# Side-chain replacements in a nanobody against a Pasteurellaceae helix-turn-helix domain

Target helix-turn-helix domain: MRISDRLKQILGVKGMSIKEFSELTGISYRSAMNYLNERRYPNVEGLVKIHKALGIGITWLLTGKGVMFQSTM

Starting nanobody, numbered sequentially along the chain: EVQLVESGGGLVQPGGSLRLSCAASGSISRFILTAWYRQAPGKGRELVAGIYRNGIPLYADSVKGRFTISRDNAKNTLYLQMNSLRPEDTAVYYCAFSEEPVNPEPDPDYWGQGTLVTVSS

The two are predicted to dock like this:
């Protein structure tokens, strides 16, 4: 699976639209669409926004290994 | 409790198409994920395609662009349109429904009995 597929899993598990994802993370709608359609990979700033907003394990998002959701202490 | 019955499998030549159906005995809208898995002889089951309750589809890399998952909540039926079939797609195909996600991967709560798809010359 690719990073874009794991982003889709996040949206599916959380029951959120692309618009809700954009609003919650602070990532622009255009950038969110590009990430989900695999037109661009998330940059470091985007990864941090996803992690902070949703508690997503960065290692899982990038590699598929580890846990999907983790504590964001 | 829900019962799942797959249909639409068969023998098809490479490049051909098949459409699988999974009829559920009850509402499918309550499940977080409704999906197709497949198991080739001597191999483990693998996710082929899924569709989340919010409508977002998910595909294995090996089938992207060739397979399309869809569902009809009113008919309690999940579909898999398989185009451009290849010999490596030969497997028993199962529909499976998950009530809750398991971190990191889903653990389906209900399984059908499977339908055989054979892609051969």
């Amino acid at each position: 699976m690719r990073i874009s597929d794991r982003l889709k899993q996040i949206l599916g598990v959380k029951g959120m639209s692309i618009k809700e994802f954009s609003e919650l993370t602070g990532i622009s709608y255009r950038s969110a669409m590009n990430y989900l359609n695999e037109r661009r990979y998330p940059n470091v700033e985007g990864l941090v926004k996803i992690h902070k907003a949703l508690g997503i394990g960065i290692t899982w998002l990038l590699t598929g290994k580890g846990v999907m959701f983790q504590s964001t202490m | 409790e829900v019962q799942l019955v797959e249909s639409g499998g068969g023998l098809v030549q490479p490049g051909g198409s098949l459409r699988l159906s999974c009829a559920a005995s009850g509402s499918i809208s309550r499940f977080i994920l409704t999906a197709w898995y497949r198991q080739a002889p001597g191999k483990g089951r693998e996710l082929v395609a899924g569709i989340y309750r919010n409508g977002i589809p998910l595909y294995a890399d090996s089938v992207k662009g060739r397979f399309t998952i869809s569902r009809d909540n009113a008919k309690n039926t999940l579909y898999l349109q398989m185009n451009s079939l290849r010999p490596e797609d030969t497997a028993v195909y199962y529909c499976a429904f998950s009530e809750e996600p398991v971190n990191p991967e889903p653990d389906p709560d209900y399984w059908g009995q499977g339908t055989l798809v054979t892609v051969s010359s």

All structures and binding outcomes described here come from computation, not measurement.

## V102T

The first step replaces V102 in CDR3 of the starting nanobody, which has no reliably modelled binding mode and thus no assignable contacts. V102T is predicted to boost binding and becomes the baseline, the design against which the next replacement is judged. T102 only grazes target M68. Threonine keeps valine's branched shape while adding a hydroxyl, but so faint a contact does not explain the gain.

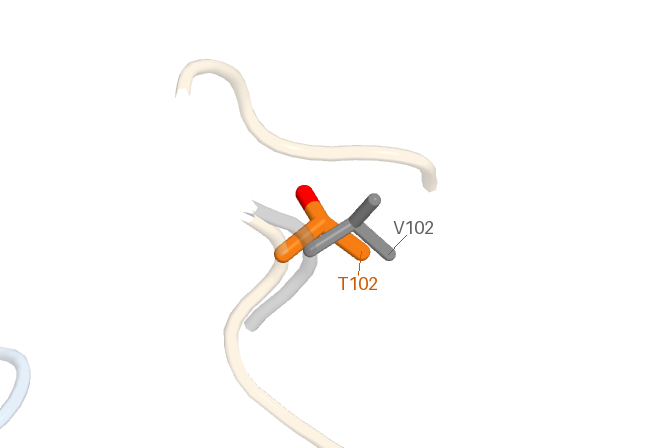
V102T, with no target residue near enough to draw; throughout the close-ups, old side chains are gray, new ones orange and target residues blue. Each close-up shows one of several predicted models, with close polar atoms joined by dashes; the text counts only contacts that most of the models share.

## L58I

Binder L58, in CDR2, rests against target M1, D5 and Q9. With isoleucine in its place, predicted affinity falls sharply, and the baseline stands. The variant has no dependable pose. Isoleucine branches closer to the backbone than leucine, which may spoil the fit in this background.

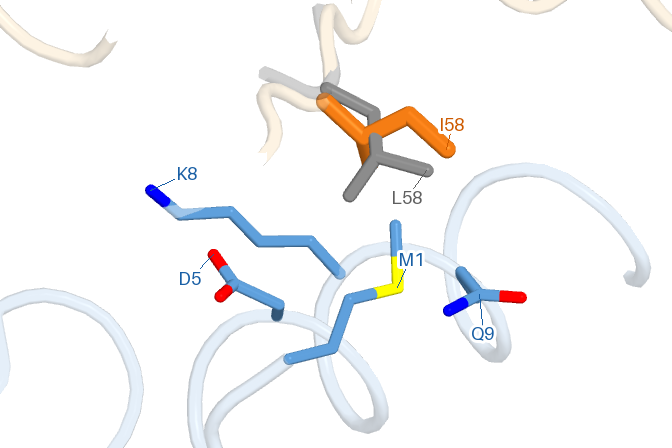
L58I with target M1, D5, K8 and Q9.

## P104L

In CDR3, P104 lies against target W60. Its replacement by leucine is predicted to be damaging and is not kept. The complex can no longer be modelled with confidence. Proline both restrains a loop and offers a compact ring to an aromatic neighbour, and leucine probably reproduces neither property.

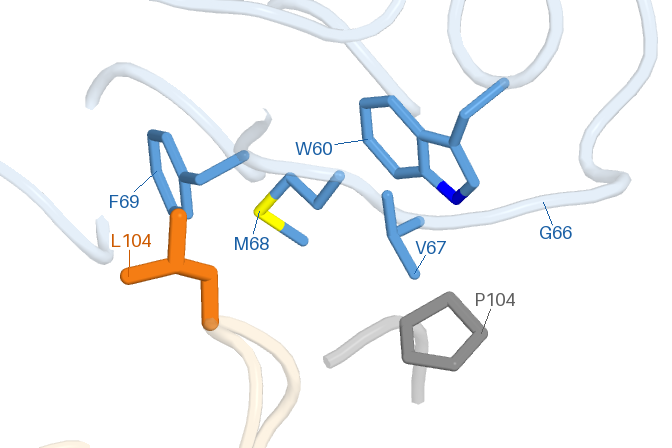
P104L, with the variant laid onto the earlier design's pose, beside target W60, G66, V67, M68 and F69.

## N103I

The neighbouring binder residue, N103, contacts target V67 and M68 and hydrogen-bonds to the backbone of M68 and F69. N103I is inferior by the score and is dropped. Isoleucine sits against M68 and F69 but cannot make the side-chain hydrogen bonds, and binder Y52 loses touch with target V13. The exposed backbone of this target loop seems to favor a polar partner.

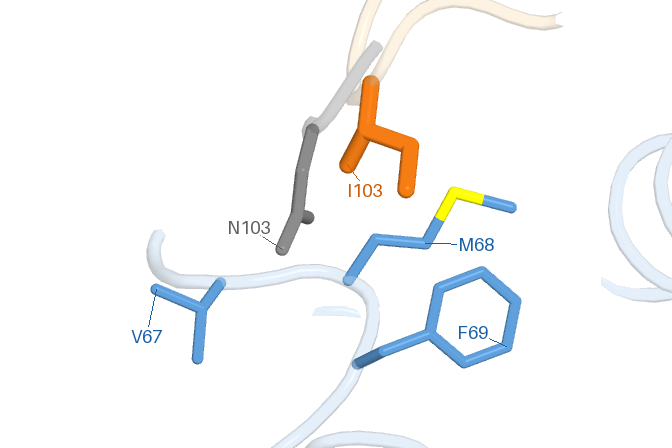
N103I with target V67, M68 and F69.

## I56Y

I56 of CDR2 nestles against target K8 and L11. Tyrosine here is predicted to diminish binding greatly, so isoleucine stays. No credible pose remains. An aliphatic side chain suits leucine and the hydrocarbon stem of lysine, whereas the phenol ring may be too large for this spot on the helix.

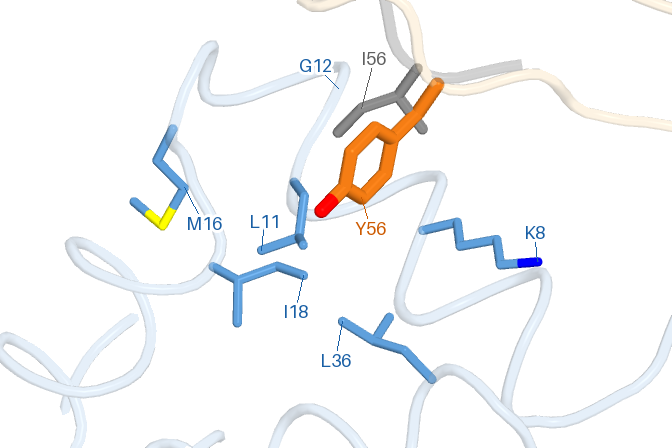
I56Y with target K8, L11, G12, M16, I18 and L36.

## L58M

This step substitutes methionine for binder L58, the partner of target M1, D5 and Q9. The variant is far inferior by the score and is discarded. Its placement on the target is uncertain. Since methionine, like isoleucine, is hydrophobic, shape appears to matter here beyond hydrophobicity alone.

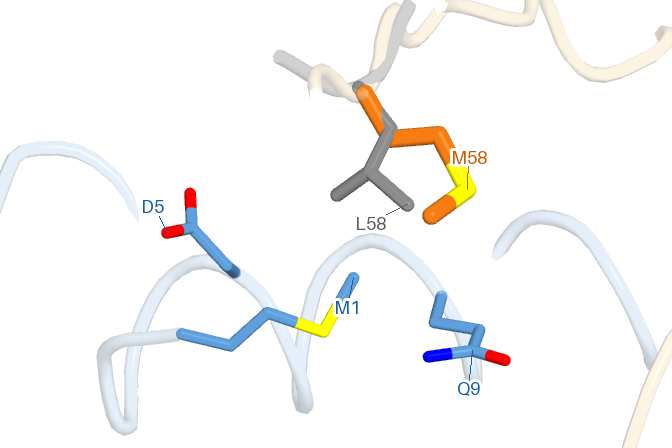
L58M with target M1, D5 and Q9.

## R30S/P104L

R30 in CDR1 makes no lasting contact with the target, while P104 lies against target W60. When they become serine and leucine, predicted affinity drops steeply, and neither replacement is retained. A well-defined pose is again lacking. P104L alone is already unfavorable; R30S does not rescue it and may add to the harm.

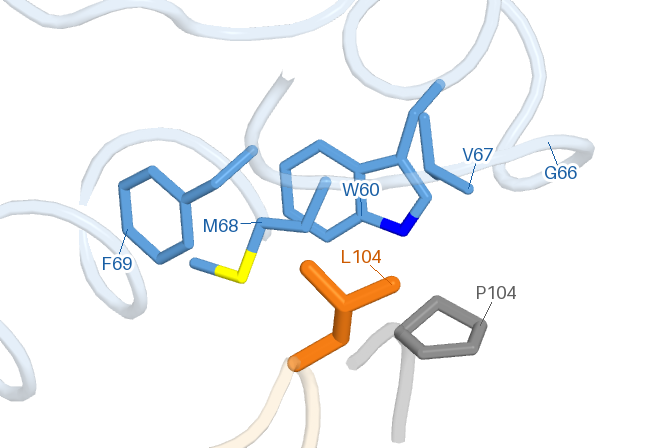
P104L with target W60, G66, V67, M68 and F69.

## Y52P

Binder Y52, in CDR2, covers target Q9, G12 and V13. Y52P is predicted to be severely damaging, leaving the baseline unchanged. The model finds no convincing arrangement. Glycine leaves an open patch on the target helix that a flat ring can cover; proline probably cannot span it and may also distort CDR2.

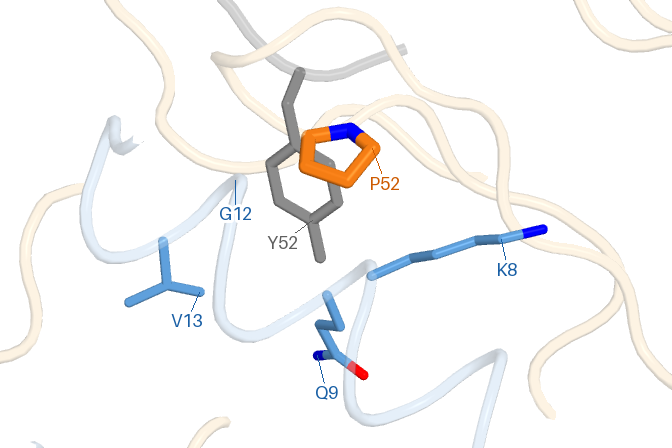
Y52P with target K8, Q9, G12 and V13.

## P104F

Here phenylalanine replaces binder P104, opposite target W60. A large loss of binding is predicted, and proline is kept. The variant has no trustworthy pose. Aromatic rings can pair well, but the results with both leucine and phenylalanine suggest that this position depends on proline's small size or rigidity.

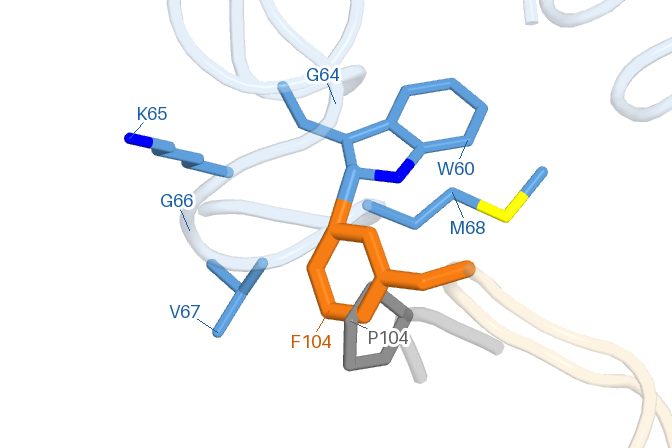
P104F with target W60, G64, K65, G66, V67 and M68.

## P57T

P57 in CDR2 only brushes target K8. Threonine at this position is predicted to be advantageous and joins V102T in the baseline. Its contact with K8 is just as faint, while binder N103 loses its contact with target V67 and its hydrogen bond to the F69 backbone. These changes do not account for the gain, although a freer backbone might help the flanking binder residues settle.

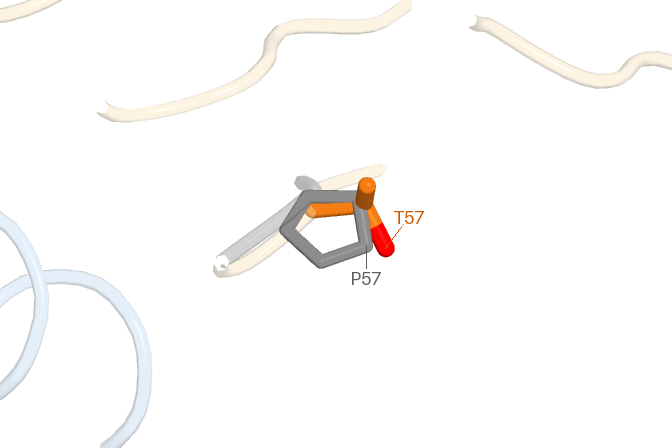
P57T, with no target residue close enough to be drawn.

## P106T

Another binder proline, P106 in CDR3, has no persistent target partner. Predicted affinity rises with P106T, which is carried forward. T106 also stays clear of the target, but binder P104 trades its contact with target W60 for one with Q9. The benefit is therefore probably indirect, through the conformation of the loop.

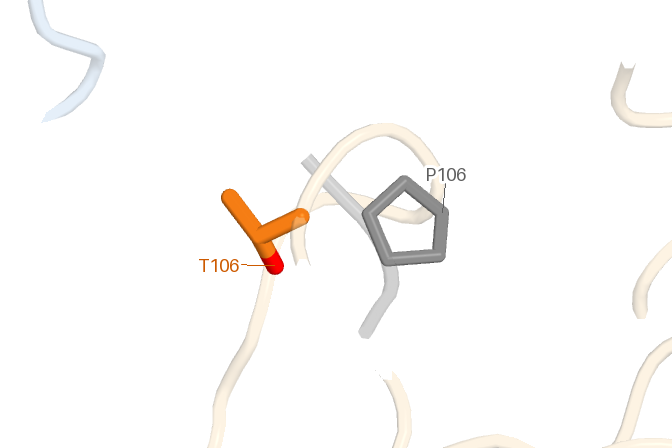
P106T, with no target residue within drawing range.

## Y52F/E99N

This step pairs phenylalanine at binder Y52, which covers target Q9, G12 and V13, with asparagine at CDR3 residue E99, which has no stable target contact. The pair is predicted to be tolerated, scoring about the same, and is not adopted. F52 preserves the tyrosine's contacts, N99 remains unengaged, and binder E105 gains contact with target M1. The hydroxyl at position 52 seems dispensable here, though opposing effects of the two replacements cannot be excluded.

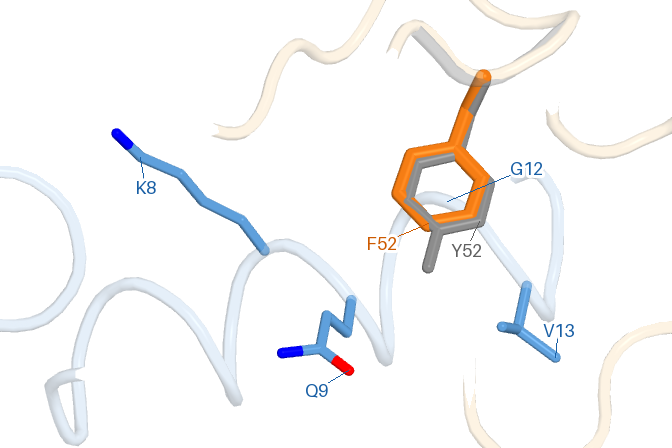
Y52F with target K8, Q9, G12 and V13.

## L58I with T57 and T106 present

In the current baseline, binder L58 touches target M1, D5, K8 and Q9. Retested in this setting, L58I is inferior by the score and is set aside. This time a pose is modelled, with I58 reaching only M1 and Q9. Binder I32 and P104 gain contact with target V13, and binder E105 takes over from P104 at target Q9. These adjustments apparently fail to offset the reduced coverage of the helix.

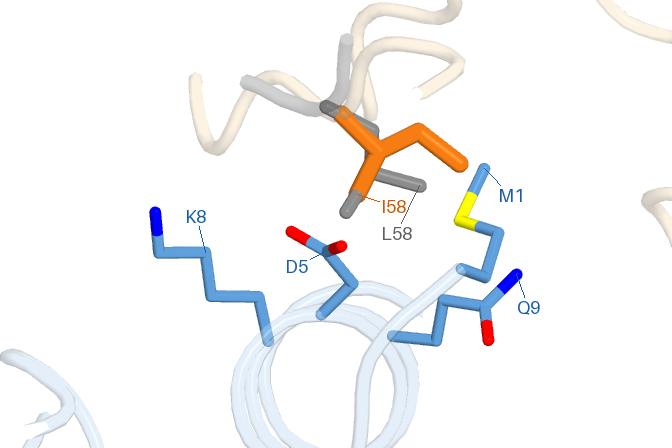
L58I with target M1, D5, K8 and Q9.

## P101W

P101 of CDR3 leans on target V13. Tryptophan is predicted to diminish binding and is not taken up. It retains V13 and extends to target M68 and F69, so a wider footprint does not ensure a better design. The cost may lie in losing proline's restraint on the loop.

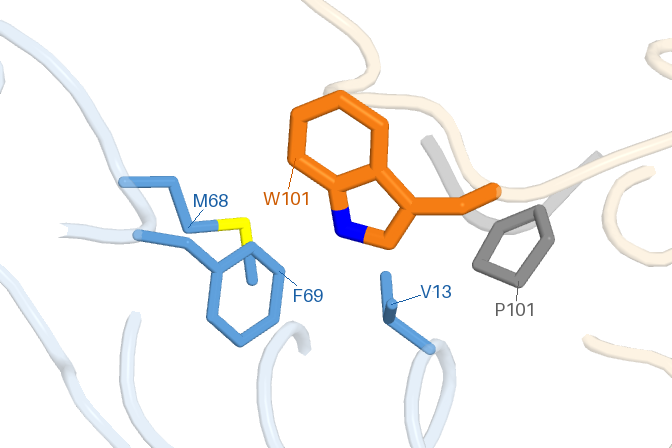
P101W with target V13, M68 and F69.

## Y52N

Asparagine now replaces binder Y52 over target Q9, G12 and V13. Predicted affinity falls markedly, and the baseline is retained. No reliable binding mode emerges. With proline and asparagine both unfavorable and phenylalanine tolerated in a pair, the aromatic ring is the likely requirement.

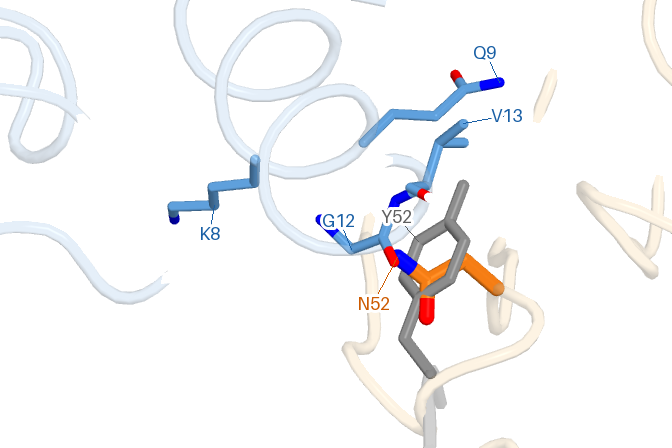
Y52N with target K8, Q9, G12 and V13.

## P101Y

Binder P101, next to target V13, becomes tyrosine. The replacement is predicted to be damaging and is left out. Y101 holds no consistent target contact; binder I32 picks up V13, and binder P104 loses target Q9. Tryptophan adds contacts and tyrosine loses them, yet both score lower, which points to proline's compactness or rigidity as the useful feature.

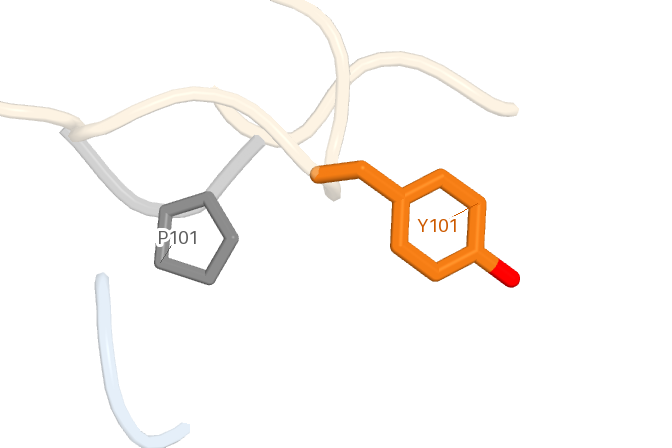
P101Y, with the old binder laid onto the new pose and no target residue near enough to draw.

## L58Y

This step introduces tyrosine at binder L58, which contacts target M1, D5, K8 and Q9. The result is far inferior by the score, so leucine remains. The pose becomes unreliable, perhaps because a long, rigid ring cannot fit against this face of the helix.

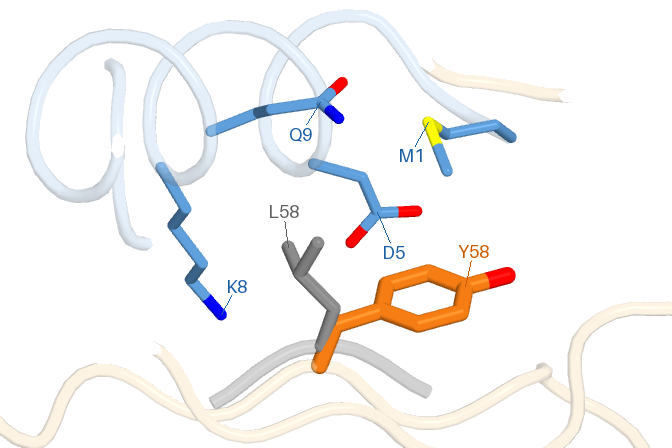
L58Y with target M1, D5, K8 and Q9.

## L58I/P108A

Isoleucine again replaces binder L58, against target M1, D5, K8 and Q9, now together with alanine at P108, a CDR3 residue without a regular target contact. The combination is superior by the score, and both replacements enter the baseline. I58 touches only Q9, and A108 remains unengaged. Elsewhere, binder I32 meets target V13, binder Y52 hydrogen-bonds to target Q9, and binder T102 forms a backbone-to-backbone hydrogen bond with target M68.

Because L58I alone is unfavorable on the same baseline, P108A makes the difference in the presence of I58, possibly by letting CDR3 settle differently. Whether it would help with leucine retained is untested.

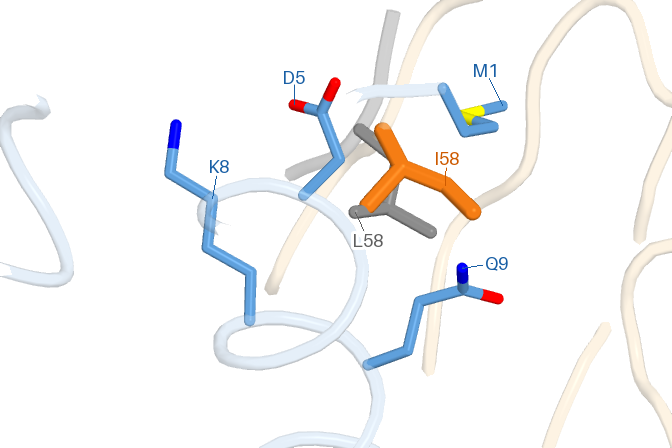
L58I with target M1, D5, K8 and Q9.

## The resulting design

The best design overall carries P57T/L58I/V102T/P106T/P108A. It is far superior to the starting nanobody by the score, and its interface is modelled with confidence.

Final nanobody: EVQLVESGGGLVQPGGSLRLSCAASGSISRFILTAWYRQAPGKGRELVAGIYRNGITIYADSVKGRFTISRDNAKNTLYLQMNSLRPEDTAVYYCAFSEEPTNPETDADYWGQGTLVTVSS

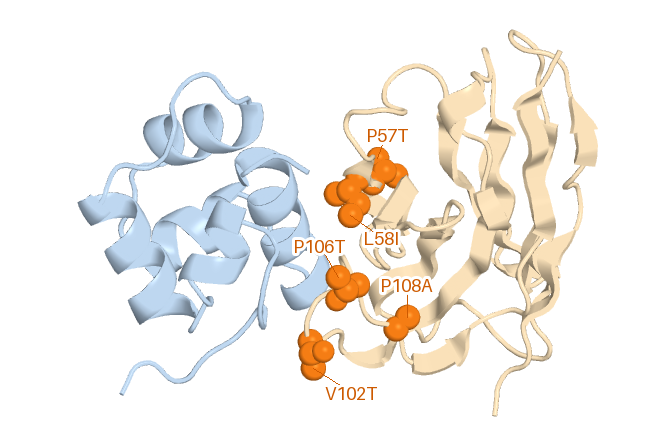
The whole final complex, with the target pale blue, the binder pale orange and side chains that differ from the start as orange spheres.

## What the target wants from a binder

Along the target helix, the predictions favor an aromatic ring at binder position 52, over Q9, G12 and V13, and aliphatic side chains at 56, against K8 and L11, and at 58, against Q9. Leucine is preferred at 58 in every single replacement, with isoleucine favored only alongside P108A. Binder I32 adds contact with target V13, and binder N54 touches target G15 and hydrogen-bonds to the L11 backbone, although neither was varied.

Around target W60 and the following loop, the predictions favor a polar residue at binder 103 and proline at 104. In the final model, N103 hydrogen-bonds to W60 and the backbone of target G64 and G66, P104 rests on W60 and M68, and T102 pairs with the M68 backbone.

Near the target's N-terminus, the model suggests complementary charges, untested by replacement. Binder E105 forms a salt bridge with target R6 and also engages M1 and Q9. In the framework, L47 contacts target M1, while D61 and K64 form salt bridges with target R2 and D5 respectively, though each also lies near the like-charged member of that pair.

The predictions disfavor tyrosine at binder 56 or 58, methionine at 58, loss of the aromatic ring at 52, isoleucine at 103, and bulky substitutes for the contacting prolines at 101 and 104. By contrast, they favor threonine at 102 and the replacement of prolines that make little or no target contact, with threonine at 57 and 106 and, alongside I58, alanine at 108.